# A nanobody against a bacterial TIR domain-containing protein

The target is a bacterial TIR domain-containing protein: MNSFIWMSYDLGVSGDYEGLYAWLDNYEAKECGNSVACFWFSHEGDMLTSLKDEIEGAVSLNKRARVYVIYTDNEGMRGRFIIGGRKGAPWYGFGMREADSDDQAF

The starting nanobody, numbered sequentially along its chain, is: EVQLVESGGGLVQTGDSLRLSCAASGSLSSDYNMAWFRQAPGKQRELVARVDPSGDTQYADFAKVRFTISRDTAKQTVYLQMSSLRPEDTAVYYCAVFDIRGSYWGQGTQVTVSS

Predicted structure:
Amino acid sequence: MNSFIWMSYDLGVSGDYEGLYAWLDNYEAKECGNSVACFWFSHEGDMLTSLKDEIEGAVSLNKRARVYVIYTDNEGMRGRFIIGGRKGAPWYGFGMREADSDDQAF
Amino acid sequence: EVQLVESGGGLVQTGDSLRLSCAASGSLSSDYNMAWFRQAPGKQRELVARVDPSGDTQYADFAKVRFTISRDTAKQTVYLQMSSLRPEDTAVYYCAVFDIRGSYWGQGTQVTVSS
């Protein structure tokens, strides 16, 4: 199976960027701006599990590493952290928005 | 063609130790990682530990104290020494190799830890 992936990565200051860049190059990924790449990902099982396993196997990750992916499935476009997690938004409080709703696909 | 053969799994009791081995046959580059993953019934597969060509290791939090990964580069073999086994360690353990030419996975070896 092939899935099209947009990947945002932040491995920290001393992260294993050489490992990640080698992995991305093997998938013929396209550069999409600062720390963003896109590529077709070949997998046999669950896409997110397979992608996480390959990154964890190929790339040395510290506790500050974050990898976020955007993909399309049967339910539409989705976004998920496969490594690390969401942090508080740096733009919070600059606009006029109310508190966030509780049910989001991203 | 690269093939991975795991061995060392089985039925053990809580508190026991177990050593898993995995040998890769076939041609690999000079710069590949070896790793162990596991999958318990009804759970997602997860990394246990990995070791790079220089011998640097990375462990999942649950494995840091109780498990040790090591490799023998001349034999293209990776080991997982598991100590103080618990029932929650029950899973199929998979060997994997991450090489510039691709990733390769073993068939898995069952580890069952009875209480």
């Amino acid at each position: 199976m092939n899935s099209f992936i947009w990947m945002s990565y932040d491995l920290g200051v001393s992260g294993d960027y050489e490992g990640l860049y080698a992995w991305l190059d093997n998938y013929e990924a396209k550069e999409c701006g600062n720390s963003v790449a896109c590529f077709w990902f070949s997998h046999e099982g669950d896409m997110l599990t397979s992608l996480k396993d390959e990154i964890e196997g190929a790339v040395s990750l510290n506790k500050r590493a974050r990898v976020y992916v955007i993909y399309t499935d049967n339910e539409g476009m989705r976004g998920r952290f496969i490594i690390g997690g969401r942090k508080g938004a740096p733009w919070y409080g600059f606009g006029m928005r109310e508190a966030d709703s509780d049910d989001q696909a991203f | 063609e690269v093939q991975l053969v795991e061995s060392g799994g089985g039925l053990v009791q809580t508190g026991d130790s177990l050593r898993l081995s995995c040998a890769a046959s076939g041609s690999l580059s000079s710069d590949y990682n070896m790793a162990w993953f596991r999958q318990a019934p009804g759970k997602q597969r997860e990394l246990v530990a990995r070791v790079d060509p220089s011998g640097d290791t990375q462990y999942a939090d649950f494995a840091k104290v109780r498990f040790t990964i090591s490799r023998d580069t001349a034999k293209q073999t990776v080991y997982l020494q598991m100590s103080s086994l618990r029932p929650e360690d029950t899973a199929v353990y998979y060997c994997a190799v991450f090489d510039i030419r691709g990733s390769y996975w073993g068939q898995g070896t069952q580890v069952t830890v009875s209480s």

Every structure here, and every gain, loss or lack of change, is a computational estimate rather than a measurement.

## The CDRs and the target's helices

The first mutant combines N33F, R50M and F98L, and scores far below the starting design, our initial template. In the template, N33 of CDR1 hydrogen-bonds to the backbone of target G57 and A58, at the end of a helix. R50 of CDR2 also bonds to G57, and F98 of CDR3 lies against target E54, G57 and A58. The mutant cannot be placed reliably, perhaps because phenylalanine and methionine cannot supply those hydrogen bonds.

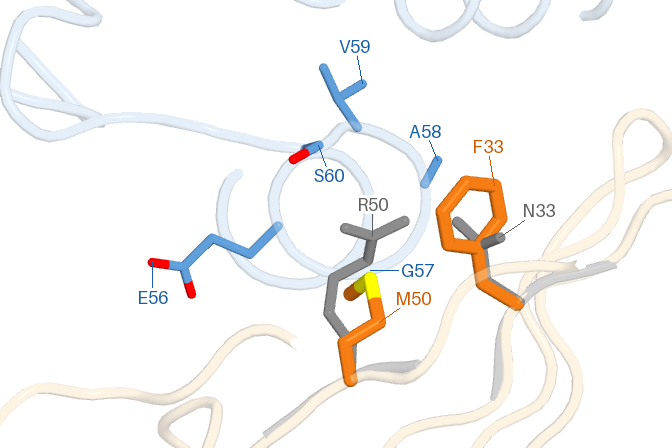
R50M and N33F laid onto the template's pose near target E56 to S60, with old side chains gray, new ones orange and target residues blue. Here and below, any dashes link polar atoms that lie close in one sampled model; the description keeps to bonds found in a majority of the models.

Changing CDR3 with F98H, D99E and S103Y leaves the design far behind in the prediction. Binder D99 has no consistent partner, but F98 covers the helix and S103 hydrogen-bonds to target E54. A more polar ring at 98 or a bulky one at 103 could disturb this patch, though there is no dependable complex to check.

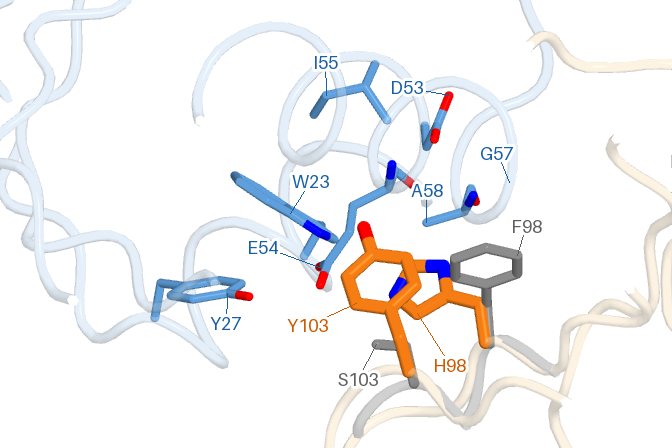
F98H and S103Y on the template's pose, with target Y27, D53, E54 and G57.

S103K alone makes the nanobody much less likely to bind, by the model. Lysine might seem a natural partner for target E54, yet no clear binding mode emerges. Its long chain may not fit where the small serine hydroxyl reaches the carboxylate.

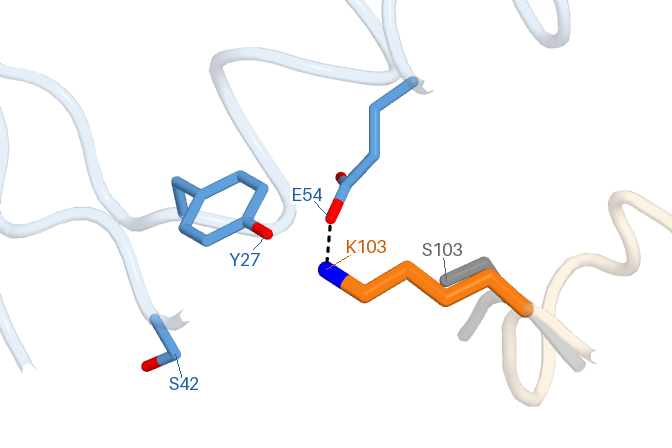
S103K beside target Y27, S42 and E54.

With R50Q, Q58D and I100W, the mutant scores far below the template. Binder Q58, in CDR2, normally bonds to the backbone of target L61, while the main chain of binder I100 bonds to target N26. The new placement is uncertain, but removing a positive charge and adding a negative one plausibly suits this acidic region poorly.

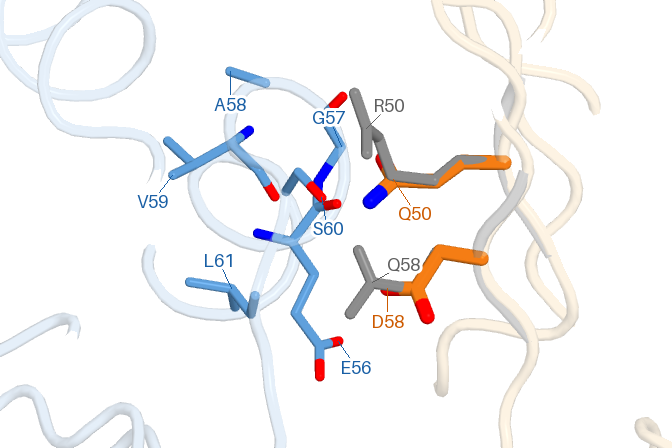
R50Q and Q58D overlaid on the template's pose, along target E56 to L61.

R50P, F98W and I100V together come out far behind in the prediction. Proline cannot reproduce arginine's bond to target G57 and may distort the binder's strand, while tryptophan needs more room against the helix. Without a trustworthy structure, these remain guesses.

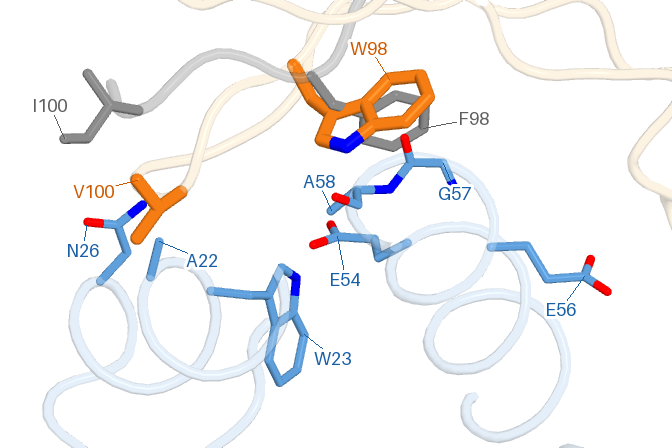
F98W and I100V in the template's pose, with target W23, N26, E54 and G57.

The mutant carrying D99R, I100L and S103N scores below the template. Its orientation is unresolved. Leucine could in principle keep the main-chain bond to target N26, so the charge reversal at 99 or the altered partner for target E54 may matter more.

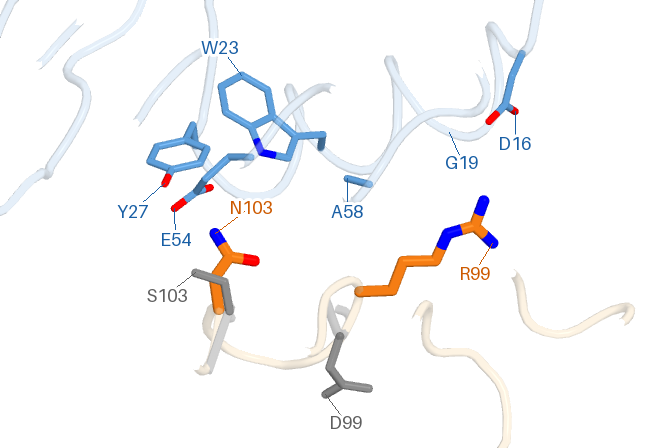
D99R and S103N set on the template's pose, near target W23, Y27 and E54.

Combining N33D, F98W and S103T makes binding much less likely, by the model, and yields no convincing complex. Unlike asparagine, aspartate has no side-chain donor for backbone carbonyls at target G57 and A58. That is a plausible cost, though inseparable from the added bulk at binder positions 98 and 103.

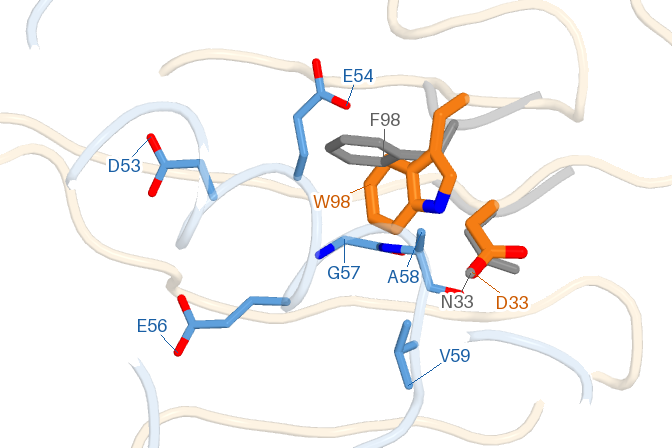
F98W and N33D placed on the template's pose, facing target D53, E54, G57 and A58.

## The helix end at G57 and the patch at N26

N33G, R50K and I100T put the design far behind in the prediction. Glycine removes the amide that holds target G57 and A58, lysine alters the neighbouring donor, and threonine makes position 100 more polar. The model finds no settled arrangement, and the loss cannot be assigned to one replacement.

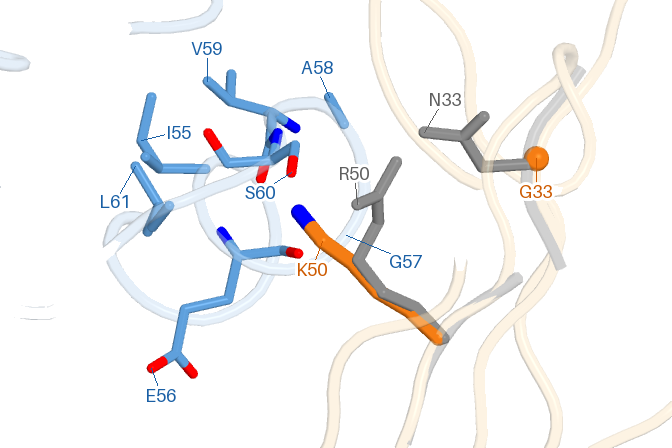
R50K and N33G mapped onto the template's pose, beside target I55 to L61.

R50K by itself scores above the template. Where arginine bonds to the backbone of target G57, lysine bonds to the backbone of E56 and V59 while still resting against G57. A helix's C-terminal end exposes carbonyl oxygens, which probably welcome the ammonium group. The previous loss therefore seems to need N33G, I100T or both. R50K is carried into the template.

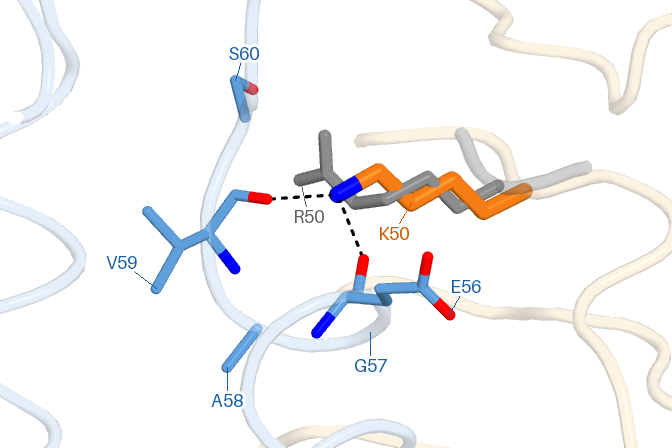
R50K with target E56, G57, A58, V59 and S60.

The next mutant has S29F, K50R and S54D, and is much less likely to bind, by the model. Neither binder serine, in CDR1 or CDR2, touches the target consistently, and the mutant has no reliable placement, so contacts explain little. Reverting to arginine gives up the recent gain, but the size of the drop suggests that the other replacements contribute.

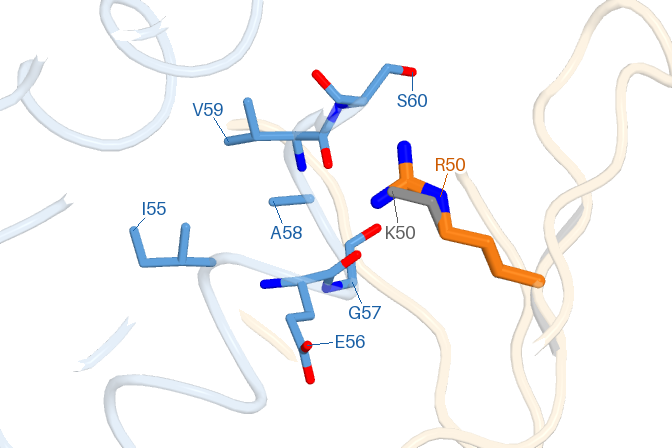
K50R superposed on the template's pose, near target E56 to S60.

K50R with D99P and I100P comes out far ahead in the prediction. This time arginine keeps lysine's backbone bonds to target E56 and V59 and its contact with G57, and adds a hydrogen bond to S60. Binder P99 makes no lasting contact, where aspartate only grazed target N26. P100 retains the main-chain bond to N26 and now also nestles against it.

Elsewhere, binder F37 gains contact with target E56, F98 with target D53, and R101 with target N26, while S103 loses its bond to target E54. The adjacent prolines may stiffen CDR3 in a shape that seats the whole nanobody better, and shedding an acidic residue could help too. No replacement can be credited individually, and all three enter the template.

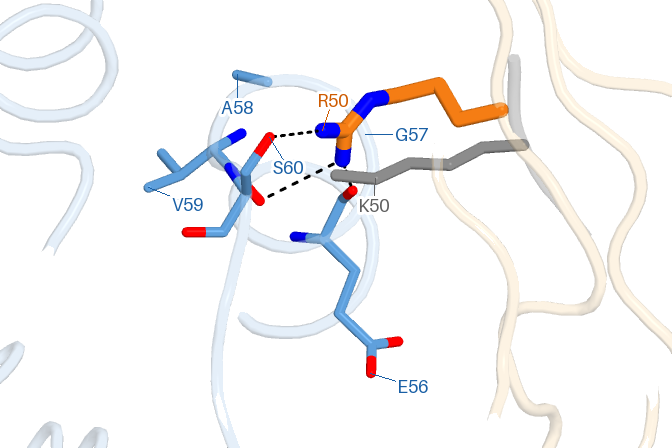
K50R alongside target E56, G57, V59 and S60.

## The helical face from D53 to G57

F98Y scores far below this template. Tyrosine preserves the ring's contacts with target D53, E54 and G57 and even adds a hydrogen bond to the D53 backbone, so the contacts do not explain the loss. Burying the hydroxyl may cost more than its bond returns.

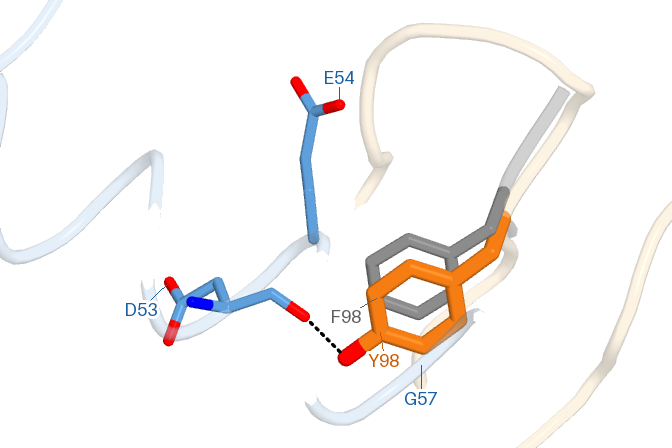
F98Y against target D53, E54 and G57.

At the same position, F98W falls far behind in the prediction, with no well-defined complex. Target G57 has no side chain, which leaves a shallow spot on the helix where a ring can lie. Together with the tyrosine result, this suggests a space that fits phenylalanine with little to spare.

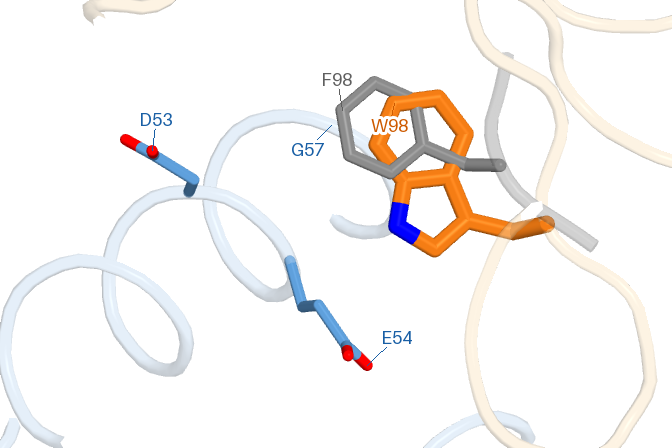
F98W against target D53, E54 and G57.

By the model, N33S is much less likely to bind. The shorter serine loses the backbone bond to target G57 and only brushes that residue. Binder R50 also shifts, trading its bonds to target E56, V59 and S60 for the backbone of G57 and A58. Asparagine thus appears both to hold the helix end and to keep arginine in register.

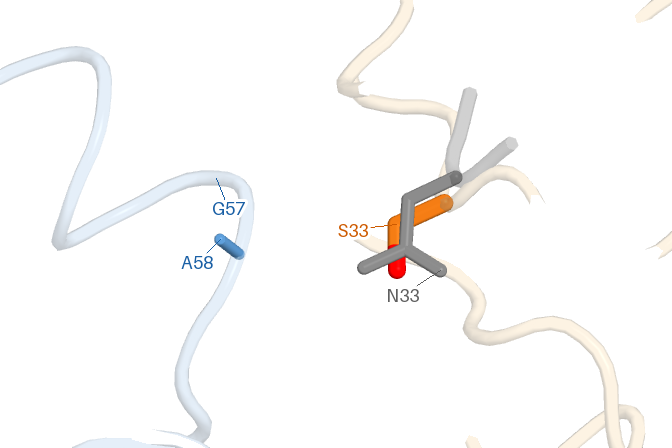
N33S next to target G57 and A58.

G102E, in CDR3, scores far below the template. The glycine's main chain hydrogen-bonds to target Y27 and E54, bridging the two helical patches. The mutant's position is unclear, but glutamate would probably crowd this close approach and bring a like charge toward E54.

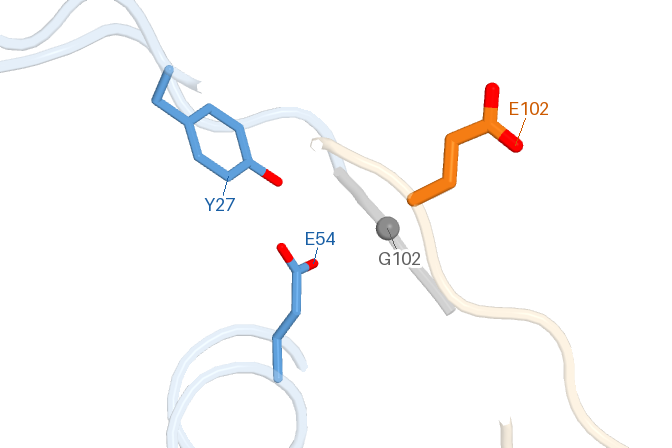
G102E with target Y27 and E54.

## CDR2 and the loop from V59 to L61

Q58F comes out ahead in the prediction. Glutamine touches target S60 and hydrogen-bonds to it and to the L61 backbone, whereas phenylalanine gives up those bonds and lies across both residues. Polar bonds at an exposed loop compete with water, so nonpolar contact with the leucine may be worth more. The template now carries F58.

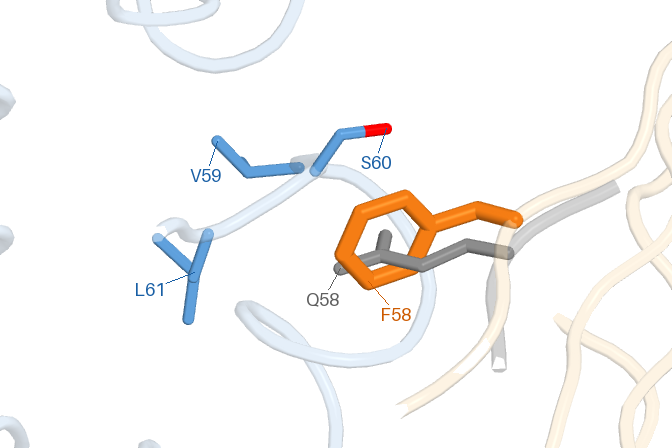
Q58F beside target V59, S60 and L61.

With R50N, binding becomes much less likely, by the model. Asparagine keeps the backbone bond to target E56 but loses the bonds to V59 and S60 and the contact with G57. Short and neutral, it seems unable to span the junction of helix and loop as arginine or lysine can.

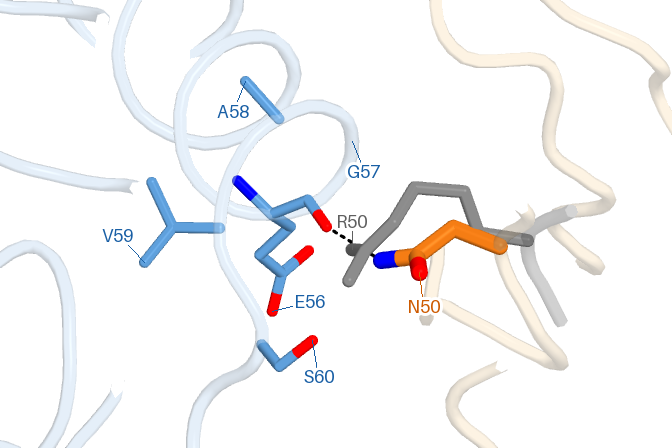
R50N near target E56 to S60.

R50I, P100V and R101Y jointly score far below the template, and the mutant cannot be positioned with any certainty. Isoleucine has no side-chain donor for target E56, V59 or S60. The other replacements remove the proline resting on target N26 and the arginine that bonds to the N26 backbone and leans on N26 and Y27. Either patch could account for the drop.

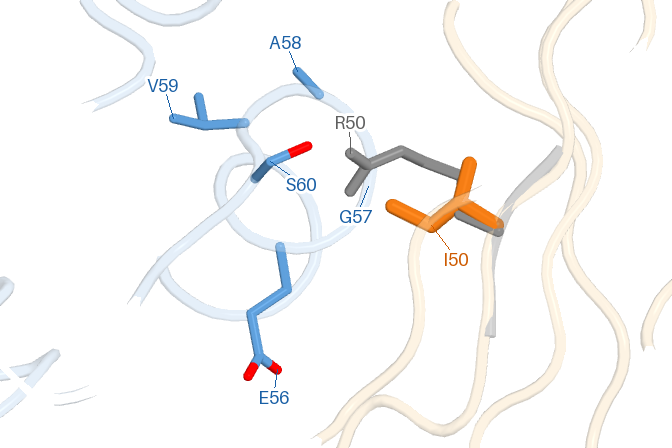
R50I laid onto the template's pose, with target E56 to S60.

The combination of N33M, R50K and R101M lands far behind in the prediction. Binder K50 remains well engaged, bonding to the backbone of target E56, G57 and V59, although it only touches S60 without a hydrogen bond. M33 loses the bond to target G57 and scarcely reaches it, and M101 stays against target N26 and Y27 but loses the backbone bond. Since lysine was favorable in an earlier template, the methionines are the likelier cause, though neither is tested alone.

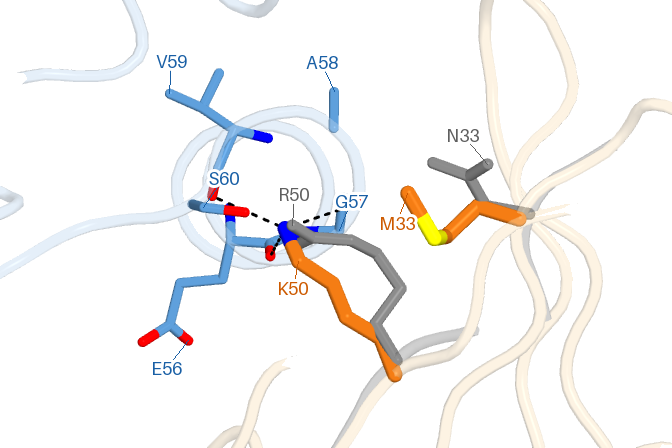
R50K and N33M facing target E56 to S60.

## The whole interface

The best design carries Q58F, D99P and I100P, with position 50 back at arginine. It scores far above the starting nanobody, and its interface is predicted with confidence.

Its sequence is: EVQLVESGGGLVQTGDSLRLSCAASGSLSSDYNMAWFRQAPGKQRELVARVDPSGDTFYADFAKVRFTISRDTAKQTVYLQMSSLRPEDTAVYYCAVFPPRGSYWGQGTQVTVSS

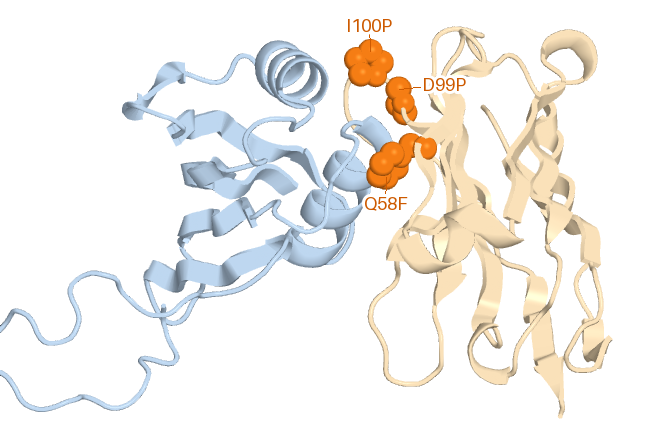
The final complex, with the target pale blue, the binder pale orange and the side chains that differ from the start as orange spheres.

The predictions favor a binder that offers hydrogen-bond donors to the target's backbone from E56 to V59. That means asparagine at binder position 33 and a long, positive side chain at 50, either arginine or lysine depending on the surrounding sequence. They favor phenylalanine at 98, over target D53, E54 and G57, and again at 58, against target S60 and L61.

In CDR3, the preferred arrangement has prolines at 99 and 100, arginine at 101 and glycine at 102, bringing the loop against target N26, Y27 and E54. The framework, which is never varied, completes the modelled interface. Binder F37, L47 and W105 cover target D53 and E56, while binder R45 and D61 form salt bridges with target D53 and K63, respectively.

The predictions disfavor a larger or hydroxylated ring at 98, a shorter side chain at 33, a short neutral one at 50, glutamate at 102 and lysine at 103. An extra hydrogen bond or an apparently complementary charge is not enough to improve predicted binding, and the side chain's size and reach seem to matter as much.